# Reading a nanobody interface on biotin carboxyl carrier protein

An aspartate in a loop of the target lay against four nanobody residues at once, two of them hydrogen-bonded to its backbone. That target was the bacterial biotin carboxyl carrier protein of acetyl-CoA carboxylase. None of the binders here was made or tested; structures and binding effects alike are predictions.

Target sequence: MSAERADGLVAIEAAVTSVFYRRPSPGDPPFVEEGSQVNEDSVVCLLEIMKCFRSVPAAVKGKVVKIVAQNENYVKKGDVLMLIRPEK

Starting nanobody, numbered sequentially along the chain: QVQLVESGGALVQPGGSLRLSCAASGFTSGVYVDSWYRQAPGKEREWVAAILSDSSYTSYEDSVKGRFTISRDDARNTVYLQMNSLKPEDTAVYYCARYDLGPYGSKDYWGQGTQVTVSS

Here is the predicted structure of the unmutated complex.
Amino acid sequence: MSAERADGLVAIEAAVTSVFYRRPSPGDPPFVEEGSQVNEDSVVCLLEIMKCFRSVPAAVKGKVVKIVAQNENYVKKGDVLMLIRPEK
Amino acid sequence: QVQLVESGGALVQPGGSLRLSCAASGFTSGVYVDSWYRQAPGKEREWVAAILSDSSYTSYEDSVKGRFTISRDDARNTVYLQMNSLKPEDTAVYYCARYDLGPYGSKDYWGQGTQVTVSS
Repeated sequence: MSAERADGLVAIEAAVTSVFYRRPSPGDPPFVEEGSQVNEDSVVCLLEIMKCFRSVPAAVKGKVVKIVAQNENYVKKGDVLMLIRPEK
Repeated sequence: QVQLVESGGALVQPGGSLRLSCAASGFTSGVYVDSWYRQAPGKEREWVAAILSDSSYTSYEDSVKGRFTISRDDARNTVYLQMNSLKPEDTAVYYCARYDLGPYGSKDYWGQGTQVTVSS
């Protein structure tokens, strides 16, 4: 769930109250880092609710500017997970 | 409680310079985007410039690029807009806004505005 803001950033928001994960599993590298280039289909995080995991795509082409949510922390529906600068 | 207060608006001649300030108080989040907006008489409010809370991202509306610079002073929790080469078209009420990305959801906060008038 995202929309481009007037400032040119896209906020990737939590669609549901869940647990935020930066990586597919504890031993894996993160899906993205600050500075990473992404495409619309690039997975940027996982959200877990009741042991069900959902991949979250970037949904835009661009560069990850800031990862706001903390790995393995709860996030509420509507919380900003990260900010992306979309490519024009 | 939380508050954004703009200052520095004035009457200046075309080609002049002016620095606006936006003092923030009462905020507890460490992640936010500060922006300047402006609204000229009879027009919709338009975005002017933005800066991320760690200063790692800045952006500008095309008509002000190269003339305006947004910056932060973290110690004073203050955002500035340095406006150079001012034109009559820059005449507007300038508003400071904060997109607060706090742990309990995101929210936009607005100041009350400061008037900038560019006139010969």

The aspartate was target D7. Binder Y57 and S59 bonded to its backbone, W47 and A50 rested against it, and Y37 and W47 touched neighbouring target A6. Binder V31, L52 and D54 gathered around target K66, while binder Y99 and D108 met target R5. Binder L101 covered a hydrophobic patch of target V68, V80 and L83.

Each design was made from, and compared with, the parent sequence, meaning the best design up to that point. The substitutions fell in the nanobody's three binding loops, CDR1 to CDR3.

## 1. Y57M

Introduced into this binder, Y57M was a large setback for predicted binding. Besides its bond to D7, this CDR2 tyrosine had lain against target L9, V65 and R85. Methionine lacks both the flat ring and the hydroxyl, which may be why the variant could not be placed reliably on the target.

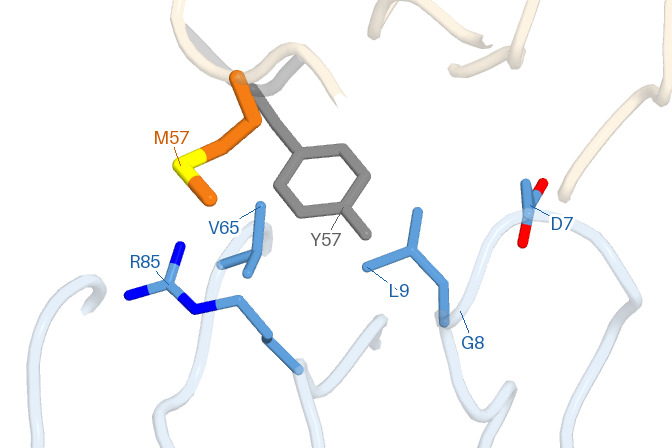
Y57M on the parent's pose near target D7, L9, V65 and R85, with the old side chain gray, the new one orange and target residues blue. Each close-up shows one of several predicted models, with close polar atoms joined by dashes; the description keeps to bonds found in a majority of the models.

## 2. Y57I + Y99D

With Y57I + Y99D, modelled binding worsened sharply, and no convincing complex emerged. The pair removed the ring beside target L9 and the CDR3 ring that leaned on target R5. Aspartate might in principle attract that arginine, but the effects of the two substitutions could not be separated.

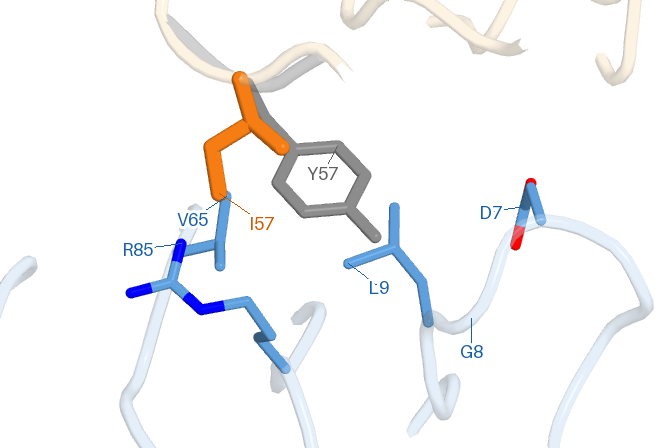
Y57I on the parent's pose, with target D7, L9, V65 and R85.

## 3. S35E + Y99T

The S35E + Y99T variant's predicted affinity sank far below the parent's, and its position on the target was uncertain. S35 in CDR1 had only grazed target D7, so a longer, negative side chain there may have been repelled. Threonine also offered target R5 less surface than tyrosine had. Either change could have been responsible.

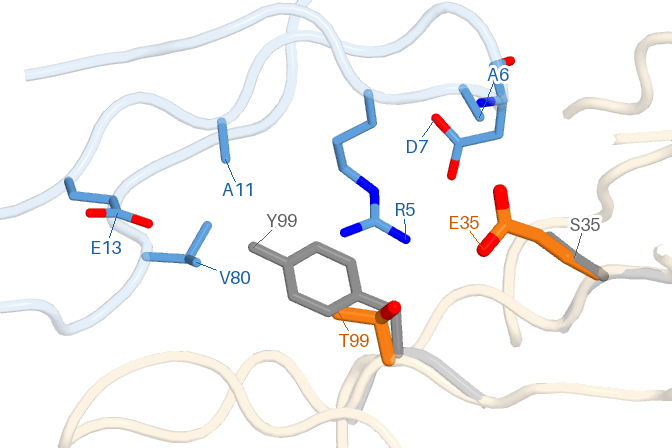
S35E + Y99T on the parent's pose, near target R5, A6, D7 and A11.

## 4. Y104G

Against the parent sequence, Y104G won by a wide margin on predicted binding. The CDR3 tyrosine had just brushed target K76, and the glycine just brushed target D79, so direct contacts did not explain the gain. Glycine permits backbone angles that other residues resist, and may have let the loop settle more comfortably. Y104G was carried forward.

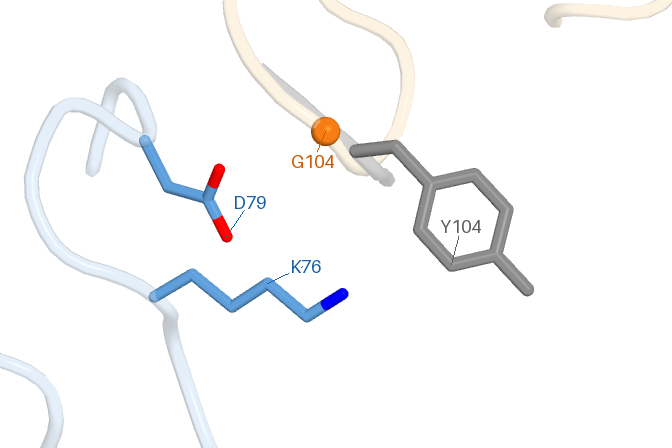
Y104G beside target K76 and D79.

## 5. A50D + L101F

Together, A50D + L101F dealt a heavy blow to computed binding and left no dependable bound arrangement. A50 in CDR2 had lightly touched target D7, an unwelcoming neighbour for another aspartate. L101 in CDR3 had nestled against target V68, V80 and L83, where phenylalanine may have been too bulky. Neither substitution was tried alone.

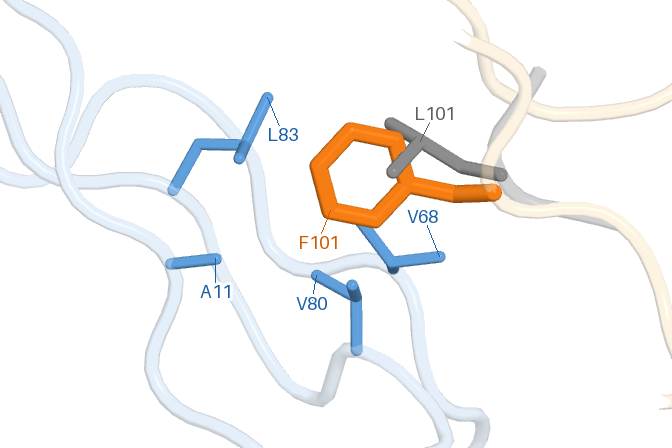
L101F on the parent's pose, among target A11, V68, V80 and L83.

## 6. V31I + D108E

For V31I + D108E, the prediction was much weaker binding. V31 in CDR1 had touched target K66 and V68, whereas isoleucine kept only V68. In CDR3, D108 had formed a salt bridge with target R5, but glutamate found no lasting partner despite carrying the same charge. Closer contact between binder A50 and target D7 evidently did not compensate.

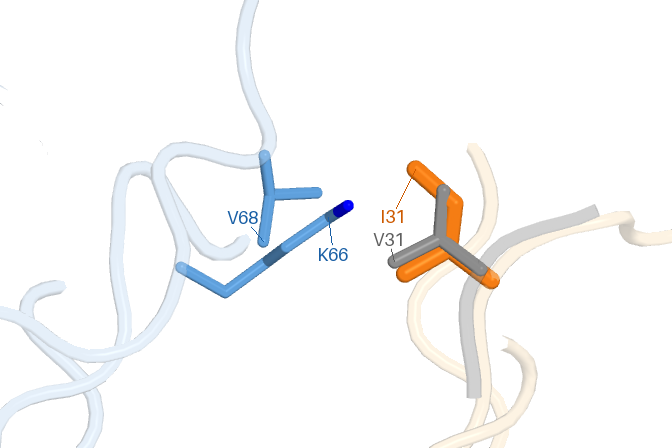
V31I beside target K66 and V68.

## 7. Y99E

The Y99E variant's predicted affinity rose above the parent's. Where tyrosine had simply rested on target R5, glutamate made a salt bridge with it. That pairing apparently outweighed several costs: the new charge sat near negative target D7, binder D108 lost its own bridge to R5, and binder L101 lost contact with target L83. Y99E joined Y104G in the parent sequence.

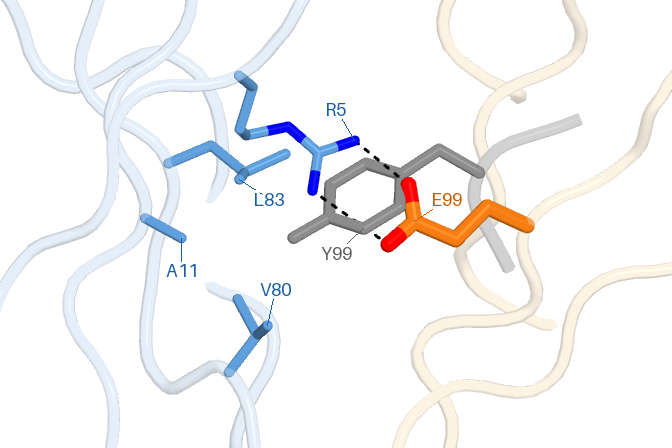
Y99E with target R5, A11, V80 and L83.

## 8. D54S

Against the new parent, D54S lost badly on modelled binding, with no trustworthy placement on the target. D54 in CDR2 had formed a salt bridge with target K66 while lying close to target E34. Neutral serine removed both the attraction and the possible repulsion, and the result suggested that the attraction mattered more.

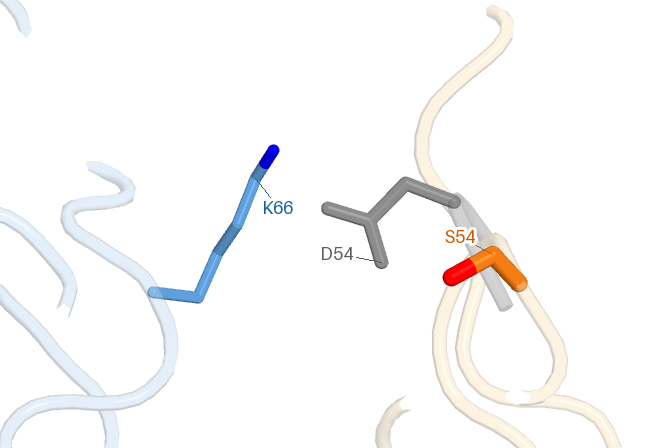
D54S on the parent's pose, beside target K66.

## 9. V31F + P103H

Introducing V31F + P103H set predicted binding back severely. Phenylalanine still reached target K66 and V68, but binder L52 lost its contact with K66 and binder D54 no longer lay near target E34, as though the larger ring had displaced CDR2. In CDR3, histidine gave up proline's faint contact with target D79, along with its backbone rigidity. Both substitutions may have contributed.

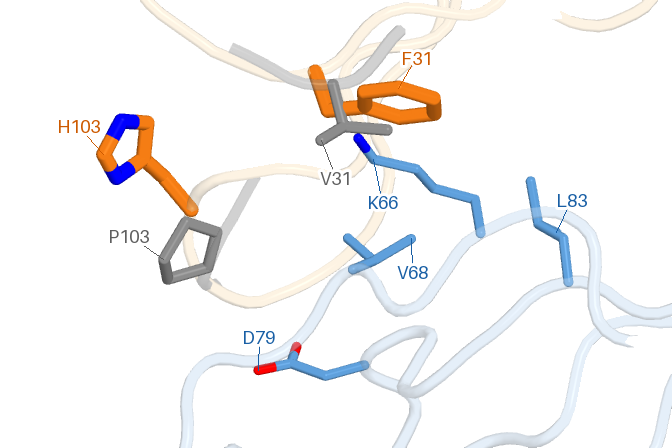
V31F + P103H with target K66, V68, D79 and L83.

## 10. G30S

With G30S, computed binding held about steady. Neither glycine nor serine at this CDR1 position made a persistent contact with the target, so there was probably little to gain or lose. The substitution was not kept.

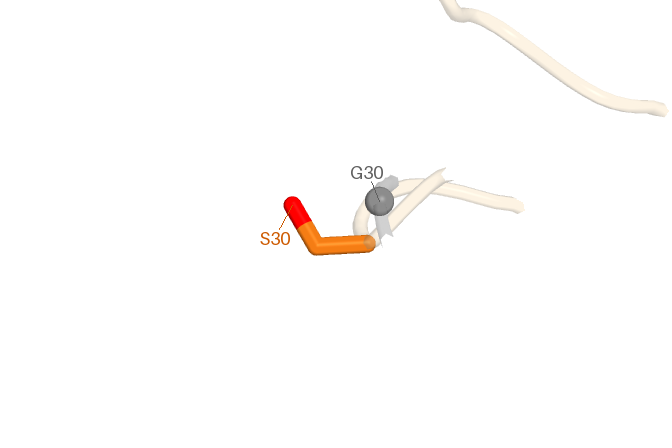
G30S, with no target residue close enough to draw.

## 11. P103R + G104R

The P103R + G104R variant's expected affinity fell below the parent's. R103 skimmed target D79 much as proline had. In this parent, G104 made a backbone hydrogen bond to D79; arginine lost it and brought a positive charge near target K76. Those changes plausibly outweighed the restored contact between binder L101 and target L83.

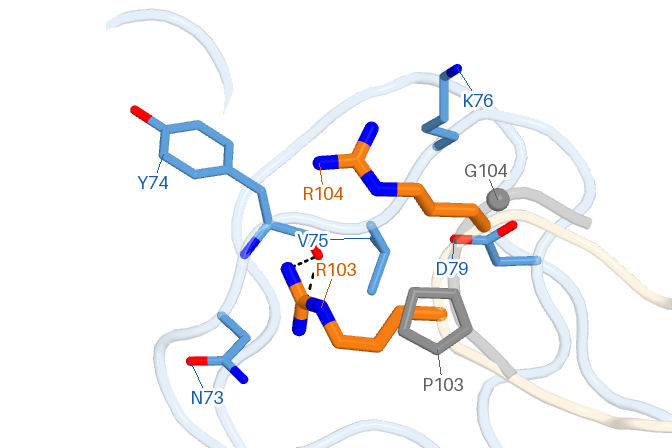
P103R + G104R near target N73, Y74, V75, K76 and D79.

## 12. Y57Q

Compared with the parent sequence, Y57Q lost heavily on predicted binding and gave no well-defined complex. Glutamine can form hydrogen bonds, as tyrosine had with the backbone of target D7, but it has no broad ring to lay against target L9, V65 and R85. Polarity alone seemed insufficient.

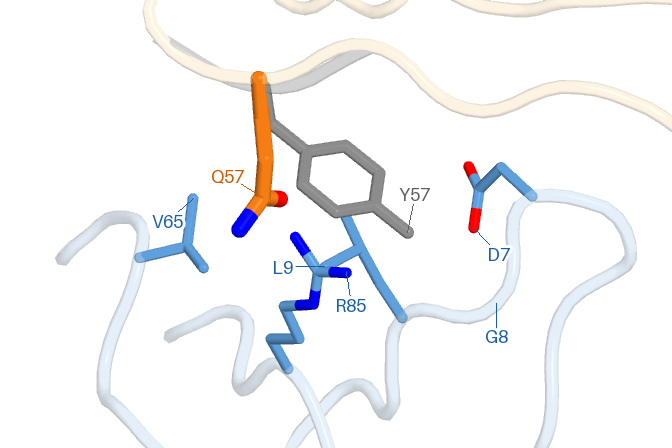
Y57Q on the parent's pose, with target D7, L9, V65 and R85.

## 13. G104E

G104E was a major setback for modelled binding, and the binder's placement became uncertain. Glycine's backbone had bonded to target D79, which could repel a glutamate. Since designs with tyrosine or arginine here also trailed their glycine counterparts, limited room or backbone geometry offered a broader explanation than charge.

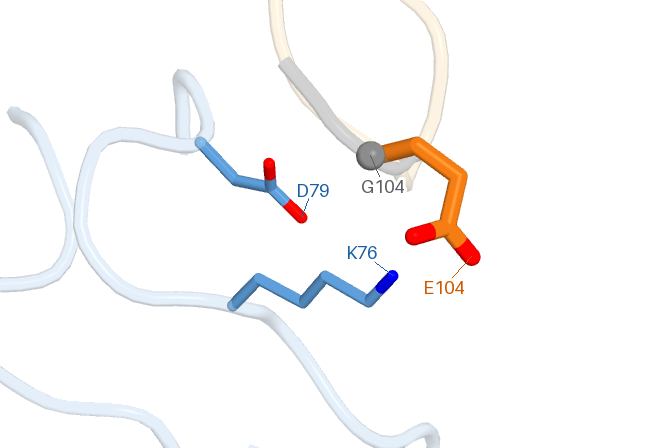
G104E on the parent's pose, beside target K76 and D79.

## 14. G105P

After G105P, predicted binding deteriorated greatly, with no reliable bound structure. G105 in CDR3 had also made a backbone hydrogen bond to target D79. Proline has no amide hydrogen to donate and tightly restricts the backbone, either of which could have disrupted this part of the loop.

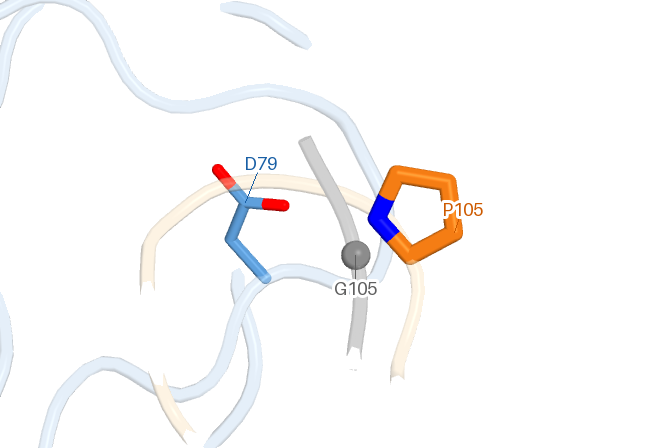
G105P on the parent's pose, beside target D79.

## 15. T58I + E99W

The T58I + E99W variant's computed affinity climbed above the parent's. Tryptophan traded glutamate's salt bridge for packing against target R5, A11 and L83, and removed the negative charge near target D7. Binder D108 regained its bridge to R5, and binder L101 its contact with L83. Position 58 in CDR2 had no stable target contact before or after, so tryptophan was the likelier contributor, though it was never tried alone. Both substitutions were carried forward.

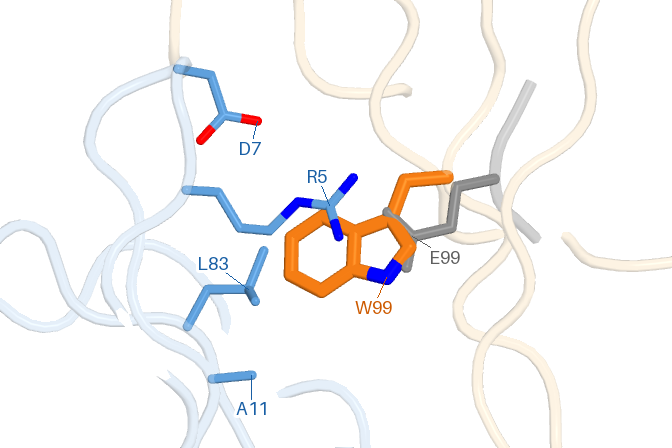
E99W among target R5, D7, A11 and L83.

## 16. Y57P

Against this parent, Y57P came out far behind on predicted binding. Proline kept neither the hydrogen bond to target D7 nor the contacts with L9, V65 and R85. The disturbance spread: binder S59 lost its bond to D7, and binder V31 left target K66. New contacts from binder V33, Y37 and L52, to target L9, A6 and V65 respectively, apparently could not make up the difference.

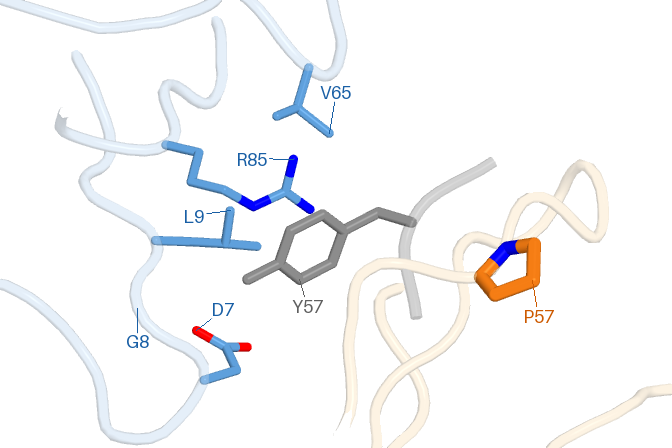
Y57P with target D7, L9, V65 and R85.

## 17. G30I + V31I

Introduced together, G30I + V31I were roughly neutral for predicted binding and were not kept. Position 30 still had no regular partner, and I31 touched target K66 and V68 as valine had. This tolerance pointed to D108E as the likelier problem in design 6, although the parent sequences differed.

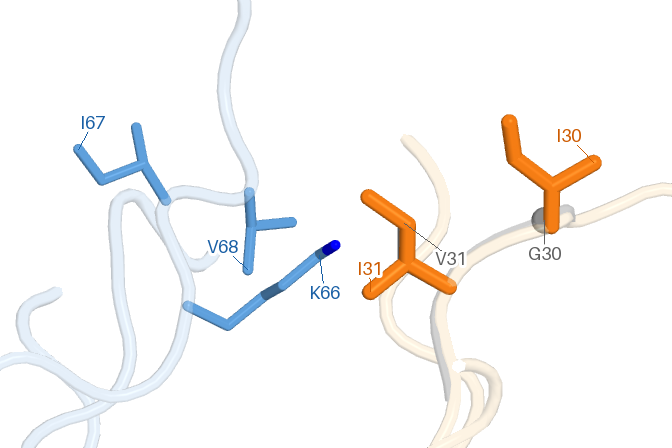
G30I + V31I near target K66, I67 and V68.

## The resulting design and what the target favors

Design 15 was the best overall. It differed from the start by T58I + Y99W + Y104G and was predicted to bind far better.

Its sequence: QVQLVESGGALVQPGGSLRLSCAASGFTSGVYVDSWYRQAPGKEREWVAAILSDSSYISYEDSVKGRFTISRDDARNTVYLQMNSLKPEDTAVYYCARWDLGPGGSKDYWGQGTQVTVSS

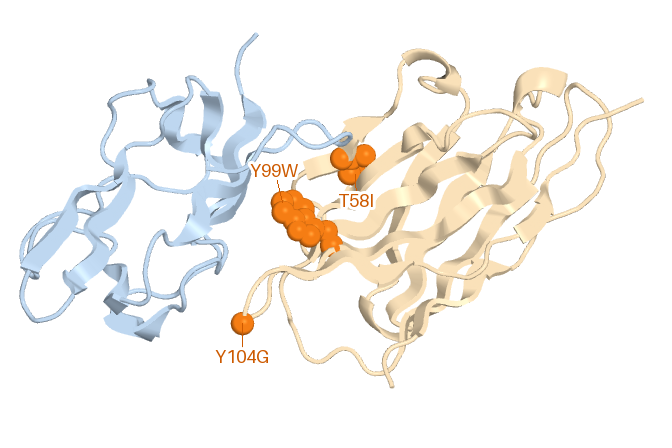
The whole final complex, with the target pale blue, the binder pale orange and side chains that differ from the start as orange spheres.

The predictions favored tyrosine at binder position 57, bonding alongside S59 to the backbone of target D7 while covering L9, V65 and R85. They also favored aspartates at binder positions 54 and, less directly, 108, paired with target K66 and R5. At position 99, glutamate beat tyrosine, but the best design used tryptophan, which reached target R5, A11 and L83 and left the salt bridge to D108. Beside it, binder L101 covered the hydrophobic patch, and glycines at 104 and 105 brought the CDR3 backbone against target D79. Valine or isoleucine suited position 31, and position 30 tolerated change.

The predictions argued against replacing binder Y57, removing the charge of D54, adding a large side chain at 104 or putting proline at 105. More tentatively, because these came in paired substitutions, they disfavored acidic residues at 35 and 50 near target D7, phenylalanine at 31 or 101, and the longer glutamate at 108.